# Mutating an antibody Fv against a Helotiales nicotinamidase

The target is a nicotinamidase from Helotiales: MASSNFKPALIIVDLQEDFCPPNGSLAVPNGRTIIPTVNKLLTLPFALKIATKDWHPADHISFASNHANKKPYVDFTTIVNPANASETYETRLWPDHCIQNTPGAELVKELEVEKVDKIVEKGMRKE

The starting Fv, with its heavy chain (HC) and light chain (LC) each numbered sequentially, is: VH: QVQLVQSGAEVKKPGASVKVSCKASGYSFKRLNLHWVRQAPGQRPEWMGWILGHNGNTKYSQKFQDRVNLTRDTSASTVFMELINLRFEDTAIYYCIRVDWDDPWGQGTLVTVSS VL: EIVLTQSPLSLPVTLGQPASISCRSSQDLLRSNGNTYFNWFQQRPGQSPRRLIYKVSNRDSGVPDRFSGSGSGTDFTLRISRVEAEDIGVYYCMQIHELPLTFGQGTRLEIK

A model of the two together, with the target as the first chain:
């Protein structure tokens, strides 16, 4: 079925322990149920297979605990565009999650990571 | 099960450098977040830095950042720790550690700096 | 940086008796997600360190149930309910709350 000119990519977005039950700090109900399907997709001849992951320092600006009198899920904070200091934008605040060097930041144990071509960390800076 | 096997003991003179290897097996090198720690005699263990297996990104402790370099060889599933401009106080056992799941340690590499 | 202070540094114990090792953190290690990233390690003579307890009180697979961890905030304890000859070695506490990662000084457990 595959055409020699068709070059699909597979992007696995933030399939991490903190987003999955039973122990994830931001667990999505039934979040692990997609893993068998993702592993099956990894066997297909995609031209590129990428997994992204949140990888935050403990002082990350998106954590509500780093702001006085701010609550997760409902409050926002202002961040400065690192490329242009005169530009700012709002971001929602969250509970601590995907903290560097914790199990919650790891791609789920069941993921067949050897079939993934690249892993891309994001959110590694305070801001 | 994860195993971290380090290179053997080294004896070095002050001013030289040392390169300690840590080979990982039983776990995907792409998942490795590998830390280096040393313990000098009579001292508490000290964290030196970490390296990510899949892309080679590093972070160093402020104390060691000018003298330590962490590198990897993905084909050999091996990480290297190089410490330059050795001093007598660098005499220690150097360990690699995977942090997060079950925190396995390498067996340790004794580096002795003596004239 | 976070300082971990162990006591005692030397702990001679009679076989079959309990042992208790304390570790105090210079700052509260509780995160807003409810986790405390604080571990205990054992190093037997001639061997690499081995993790015993993670996140304060969770025993690793294969660790005998005579080992237990407890504590919160800044004060943590490792207990051995009945010391056996194989328990000889040095015990370290460690925090992963923030960089730099830091350790206690170690507690050397010896049989009287």
């Amino acid at each position: 079925m595959a055409s020699s000119n068709f070059k699909p990519a597979l992007i696995i977005v933030d399939l991490q322990e903190d987003f999955c039950p039973p122990n994830g700090s931001l667990a999505v109900p039934n979040g692990r149920t997609i893993i068998p399907t993702v592993n099956k997709l990894l066997t297909l001849p995609f031209a590129l297979k990428i997994a992204t992951k949140d990888w935050h320092p403990a002082d990350h600006i998106s954590f509500a605990s780093n702001h006085a009198n701010k609550k997760p899920y409902v409050d926002f904070t202002t961040i400065v565009n690192p490329a242009n200091a005169s530009e700012t934008y709002e971001t929602r605040l969250w509970p601590d999650h995907c903290i560097q060097n914790t199990p919650g930041a790891e791609l789920v144990k069941e993921l067949e990571v050897e079939k993934v071509d690249k892993i891309v960390e994001k959110g590694m800076r305070k801001e | 099960q994860v195993q971290l096997v380090q290179s053997g003991a080294e004896v070095k003179k002050p001013g030289a450098s040392v390169k300690v290897s840590c080979k990982a097996s039983g776990y995907s090198f792409k998942r490795l977040n590998l830390h280096w720690v040393r313990q000098a005699p009579g001292q508490r263990p000290e964290w030196m830095g970490w390296i990510l297996g899949h892309n080679g990104n590093t972070k160093y402790s402020q104390k060691f950042q000018d003298r330590v370099n962490l590198t990897r060889d993905t084909s050999a599933s091996t990480v290297f720790m190089e410490l330059i401009n050795l001093r007598f106080e660098d005499t220690a056992i150097y360990y690699c550690i995977r942090v997060d799941w079950d925190d396995p340690w390498g067996q340790g590499t004794l580096v002795t700096v003596s004239s | 940086e976070i300082v971990l202070t162990q006591s005692p540094l030397s702990l001679p114990v009679t076989l079959g008796q309990p042992a208790s090792i304390s570790c105090r953190s210079s700052q509260d290690l509780l995160r807003s997600n409810g986790n405390t990233y604080f571990n205990w390690f054992q190093q037997r003579p001639g061997q690499s360190p081995r993790r015993l307890i993670y996140k304060v009180s969770n025993r690793d697979s294969g660790v005998p149930d005579r080992f237990s961890g407890s504590g919160s905030g800044t004060d943590f304890t490792l207990r051995i309910s009945r010391v056996e000859a194989e328990d000889i070695g040095v015990y370290y506490c460690m925090q992963i709350h923030e960089l730099p990662l830091t350790f206690g000084q170690g507690t050397r457990l010896e049989i009287k």

All structures and effects on binding described here are computed, not measured.

## 1. LC Ser32→Arg

LC Ser32, in CDR-L1, hydrogen-bonds with target Asp96 through both backbone and side chain. If it is changed to arginine, binding is predicted to be poorer. The mutant cannot be placed reliably on the target, so its contacts are unknown. An arginine near an aspartate looks attractive, but the long side chain may not fit where serine bonds at close range. The starting Fv remains the working design.

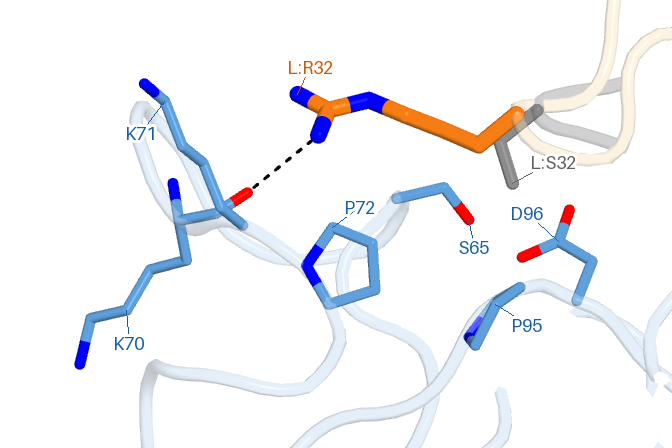
LC Ser32→Arg, with the old side chain in gray, the new one in orange, and target residues including Ser65, Pro95 and Asp96 in blue. Throughout, dashed lines are the polar contacts of just the one model drawn; the text goes by what most predictions agree on, which may be fewer bonds.

## 2. HC His35→Asn

HC His35, in CDR-H1, rests against target Asn101 and hydrogen-bonds to it. Asparagine here, we note, weakens the predicted affinity, and the mutation is dropped. No dependable structure emerges. Asparagine can also make hydrogen bonds, but it is shorter and has no ring, so it may fail to reach the same partner.

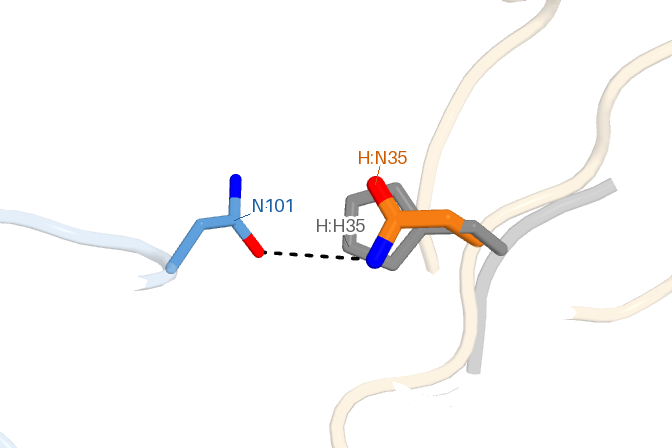
HC His35→Asn beside target Asn101.

## 3. LC Asn33→Phe

LC Asn33, in CDR-L1, lies against target Ser25 and Asp96. The modelled interaction with the target benefits when it becomes phenylalanine, and this mutant becomes the working design.

The new ring sits against target Pro72 and Pro95. Aromatic faces stack well on proline rings, which plausibly explains the gain. Contacts also shift across the interface: HC Trp50 now meets target Trp55 and Asn101, HC Asn33 leaves those residues to hydrogen-bond with target Glu106, and HC His54 loses its bond to the backbone of target Ile119. The effect may therefore be more than local.

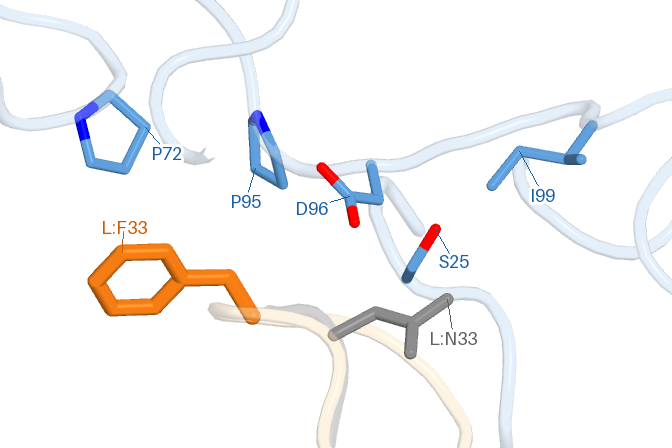
LC Asn33→Phe with target Ser25, Pro72, Pro95 and Asp96.

## 4. HC Trp101→Gln

In the working design, HC Trp101 of CDR-H3 lies against target Glu17, Glu106 and Lys109, and hydrogen-bonds to Glu17. Upon mutation to glutamine, the complex is predicted to form far less readily, so tryptophan stays. The mutant's position is uncertain. Glutamine retains a hydrogen-bond donor, but probably cannot replace the broad indole surface that covers the aliphatic stems of these charged side chains.

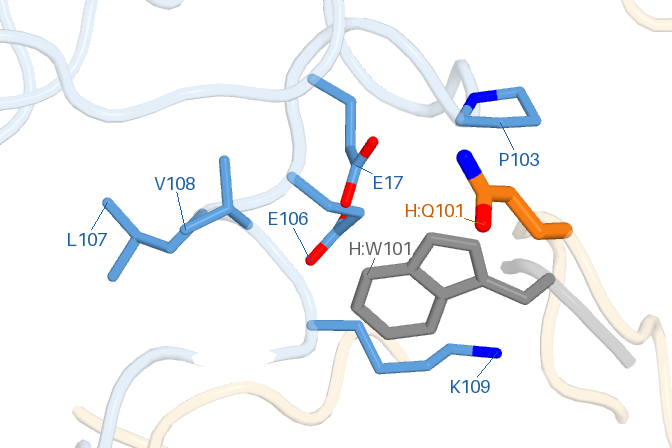
HC Trp101→Gln with target Glu17, Pro103, Glu106 and Lys109.

## 5. LC Asn35→Glu

LC Asn35, in CDR-L1, hydrogen-bonds to the backbone of target Asn23. Relative to the working design, glutamate here greatly weakens the computed association and is discarded. There is no trustworthy model of the new contacts. Glutamate's side chain cannot donate a hydrogen bond as the amide can, and its charge may be unwelcome near target Asp18.

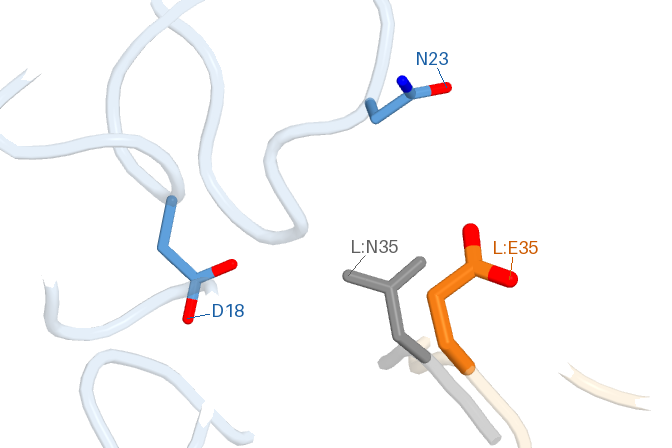
LC Asn35→Glu near target Asp18 and Asn23.

## 6. LC Glu98→Tyr and LC Leu101→Pro

Both positions are in CDR-L3, and neither original residue keeps a steady contact with the target. The double mutant shows improved predicted binding, and both mutations join the working design.

LC Tyr98 now leans on target Ala58, while LC Pro101 makes no lasting contact. HC Trp50 trades target Trp55 for Gln100, HC Val99 reaches target Asn101, and HC His54 recovers its bond to the backbone of target Ile119. Hydrogen bonds from HC Asn33 to target Glu106 and from HC Trp101 to target Glu17 disappear. Removing a negative charge near target Asp59 could help, as could stiffening the loop with proline, but the two mutations cannot be credited separately.

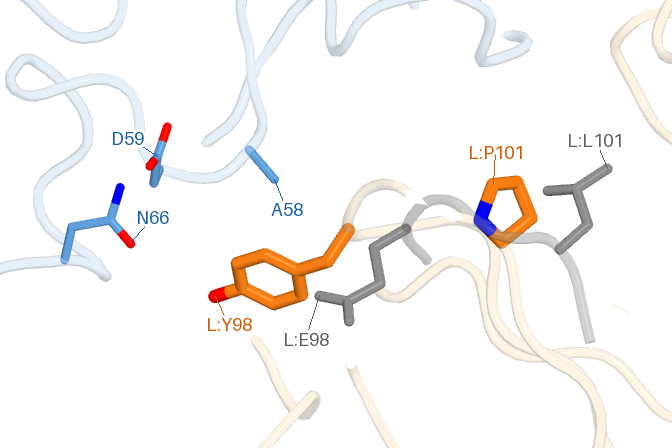
LC Glu98→Tyr and LC Leu101→Pro with target Ala58, Asp59 and Asn66.

## 7. LC Tyr98→Leu

The newly installed LC Tyr98 contacts target Ala58. If leucine takes its place, binding is expected to be comparable, and the working design keeps tyrosine. Leucine only grazes target Ala58, which suggests that neither the aromatic ring nor close packing there matters much. The previous gain may owe more to losing the glutamate, or to the proline.

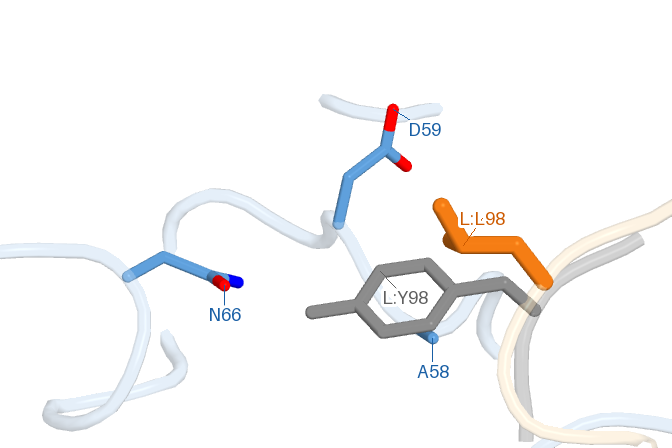
LC Tyr98→Leu with target Ala58, Asp59 and Asn66.

## 8. HC Leu52→Tyr

HC Leu52, in CDR-H2, makes a hydrophobic contact with target Trp55. Tyrosine at this position sharply weakens the predicted affinity and is not kept.

The tyrosine hydrogen-bonds to target Lys53 and Glu121 and lies against the latter, but the contact with target Trp55 is gone. HC Trp50 also loses target Gln100, and HC Val99 loses target Thr102. The larger ring seems to disturb the surrounding fit, at a cost that new hydrogen bonds do not repay.

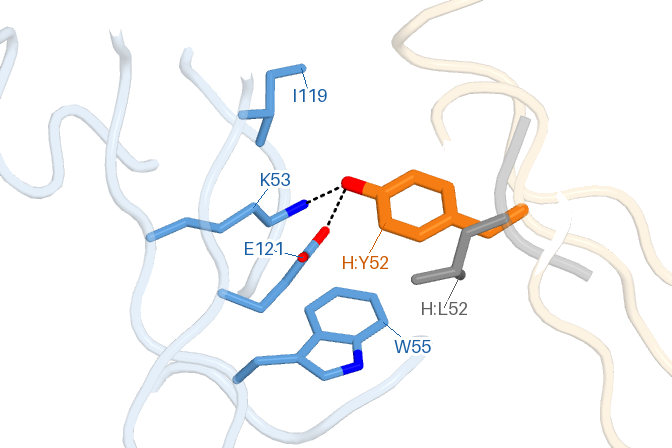
HC Leu52→Tyr among target Lys53, Trp55, Ile119 and Glu121.

## 9. HC Lys30→Leu and LC Tyr37→Ala

HC Lys30, in CDR-H1, runs along target Val113 and hydrogen-bonds to the backbone of target Glu114 and Val116. LC Tyr37, in CDR-L1, covers target Thr102 and Pro103 and bonds to the backbone of target Gly104. The predicted interaction suffers badly in the double mutant, and neither mutation is retained.

No convincing arrangement of the complex results. Leucine lacks lysine's amino group, and alanine lacks tyrosine's ring and hydroxyl, so either loss, or both, could be responsible.

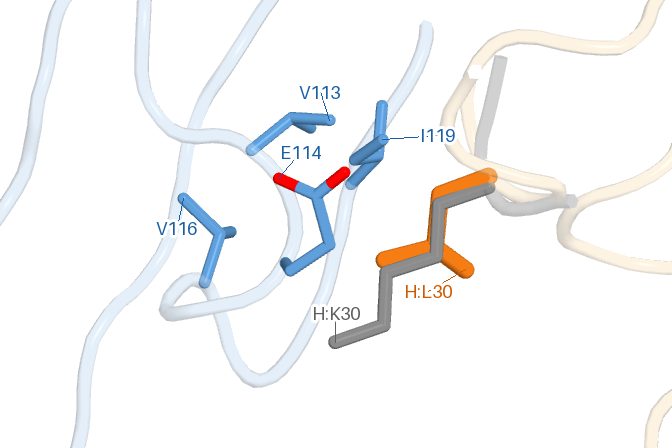
HC Lys30→Leu with target Val113, Glu114, Val116 and Ile119.

## 10. HC Trp50→Lys and LC Arg31→Tyr

HC Trp50, in CDR-H2, sits against target Gln100 and Asn101. LC Arg31, in CDR-L1, forms a salt bridge with target Asp96 and a hydrogen bond with target Asn66. With both mutations made, the complex is expected to form much less readily, and the working design stands.

The mutant's contacts are too uncertain to read. It gives up both a flat packing surface and a complementary charge, and how the cost divides between them is unknown.

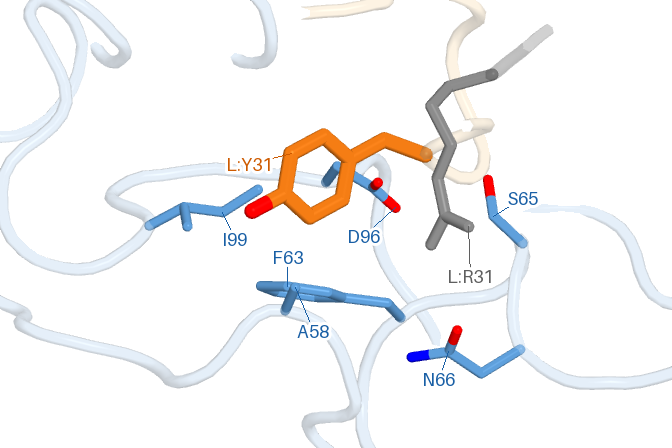
LC Arg31→Tyr, with the mutant laid onto the earlier design's pose, near target Ser65, Asn66, Asp96 and Ile99.

## 11. HC Leu52→Phe

This mutation returns to HC Leu52 and its contact with target Trp55. Compared with the working design, phenylalanine greatly weakens the modelled association, so leucine stays. This time the prediction settles on no clear binding geometry. Since phenylalanine and tyrosine both fare badly, the likely problem is the bulk or flat shape of the ring, more than tyrosine's hydroxyl.

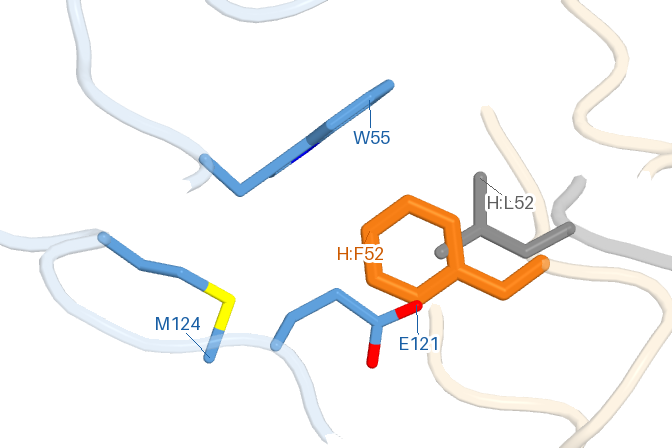
HC Leu52→Phe with target Trp55, Glu121 and Met124.

## 12. HC Arg31→Asn

HC Arg31, in CDR-H1, hydrogen-bonds to the backbone of target Leu107, Val108 and Leu111 and touches target Val113. The asparagine mutant shows greatly reduced predicted binding and is set aside. Its placement is unreliable, but chemistry offers a likely reason: a guanidinium group on a long stem can serve a cluster of backbone carbonyls that a short, neutral amide cannot span.

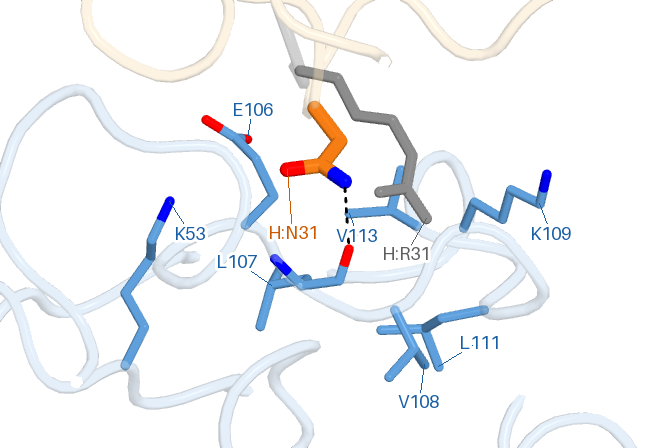
HC Arg31→Asn with target Leu107, Val108, Leu111 and Val113.

## 13. HC Lys30→Asn

Here HC Lys30, which contacts target Val113 and the backbone of target Glu114 and Val116, is mutated alone. If it becomes asparagine, binding is predicted to be far poorer, and lysine is kept. No well-defined complex is available to inspect. Polarity alone appears insufficient, so lysine's reach or charge probably matters. This fits mutant 9, although it does not reveal what LC Tyr37→Ala contributed there.

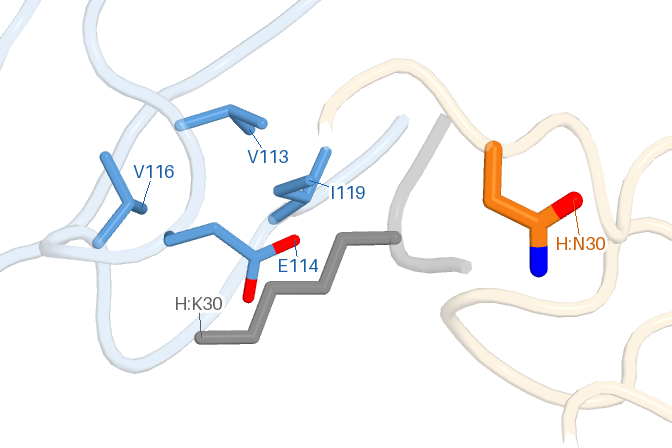
HC Lys30→Asn, with the mutant laid onto the earlier design's pose, beside target Val113, Glu114 and Val116.

## 14. LC Gly34→Glu

LC Gly34, in CDR-L1, just brushes target Ser25 and Asp96. Putting glutamate here lowers the computed affinity steeply, so glycine remains. The model cannot say with confidence where the mutant sits. A carboxylate may be repelled by target Asp96, or the loop may need glycine's small size and backbone freedom.

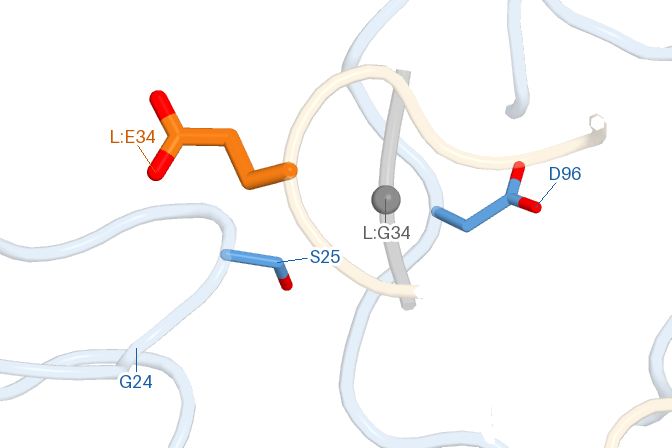
LC Gly34→Glu near target Gly24, Ser25 and Asp96.

## 15. HC Ser28→Lys

HC Ser28, in CDR-H1, hydrogen-bonds to target Glu114. The predicted interaction between the target and the lysine mutant suffers severely, and serine is retained. Without a credible structure, we can only infer that lysine overshoots a partner that serine meets neatly. As in mutant 1, placing a positive charge near an acidic residue does not guarantee a useful salt bridge.

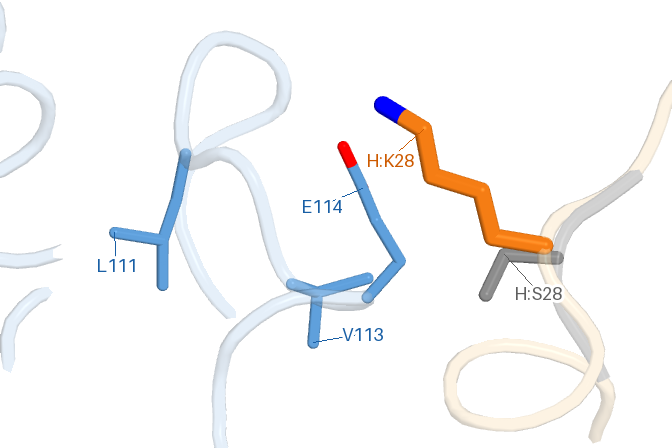
HC Ser28→Lys with target Leu111, Val113 and Glu114.

## 16. LC Ile96→Ala

LC Ile96, in CDR-L3, contacts target Asn101 in the starting Fv, but in the working design it only skims target Thr102. Upon mutation to alanine, the complex is predicted to form more readily, and the mutation is carried forward.

Alanine's own contact with target Thr102 is just as marginal, so it does not explain the gain. Elsewhere, HC Asn33 regains its hydrogen bond to target Asn101, and LC Arg31 settles against target Ser65. Meanwhile, HC His35 loses its packing with target Asn101, HC Val99 leaves target Glu106, and LC Tyr37 loses its bond to the backbone of target Gly104. Removing bulk may let the neighbouring loops seat better.

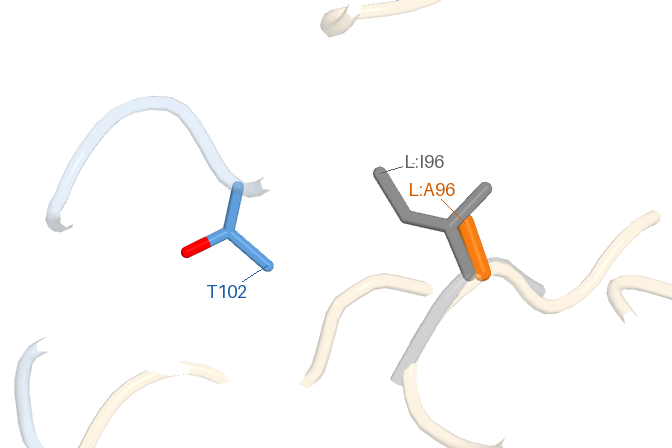
LC Ile96→Ala beside target Thr102.

## The final design and what the target favors

The best design carries LC Asn33→Phe, Ile96→Ala, Glu98→Tyr and Leu101→Pro, with the heavy chain unchanged. It is predicted to bind far better than the starting Fv, and its interface is modelled with confidence.

Its sequence is: VH: QVQLVQSGAEVKKPGASVKVSCKASGYSFKRLNLHWVRQAPGQRPEWMGWILGHNGNTKYSQKFQDRVNLTRDTSASTVFMELINLRFEDTAIYYCIRVDWDDPWGQGTLVTVSS VL: EIVLTQSPLSLPVTLGQPASISCRSSQDLLRSFGNTYFNWFQQRPGQSPRRLIYKVSNRDSGVPDRFSGSGSGTDFTLRISRVEAEDIGVYYCMQAHYLPPTFGQGTRLEIK

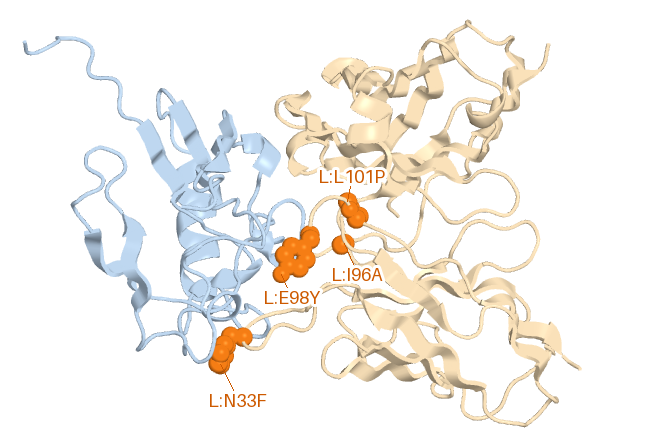
The whole final complex, with the target in pale blue, the binder in pale orange, and the side chains that differ from the start as orange spheres.

On the heavy chain, the predictions favor long, positively charged donors at HC Lys30 and Arg31, which bond to the target backbone between Leu107 and Val116, and a small hydroxyl at HC Ser28 for target Glu114. They prefer an aliphatic HC Leu52 against target Trp55. HC Trp50 lays a broad ring on target Gln100 and Asn101, and HC His54 engages target Ile119 and Glu121, although no mutant isolates either. HC His35 and Trp101 are preferred to the amides tried in their place, even though neither is among the final design's steady contacts.

On the light chain, the predictions favor an aromatic LC Phe33 against target Lys71, Pro72 and Pro95, with LC Ser32, Gly34 and Asn35 preserved around it. LC Arg31 pairs with target Asp96, and LC Tyr37 covers target Thr102 and Pro103. Both look worth keeping, though each is changed only in a double mutant. In CDR-L3, the preference is for a small residue at LC position 96, and for tyrosine or leucine at 98 together with proline at 101.

The predictions argue against glutamate at LC positions 34 and 35, aromatic rings at HC position 52, shortening the basic side chains of CDR-H1, and replacing closely bonded serines with long basic residues.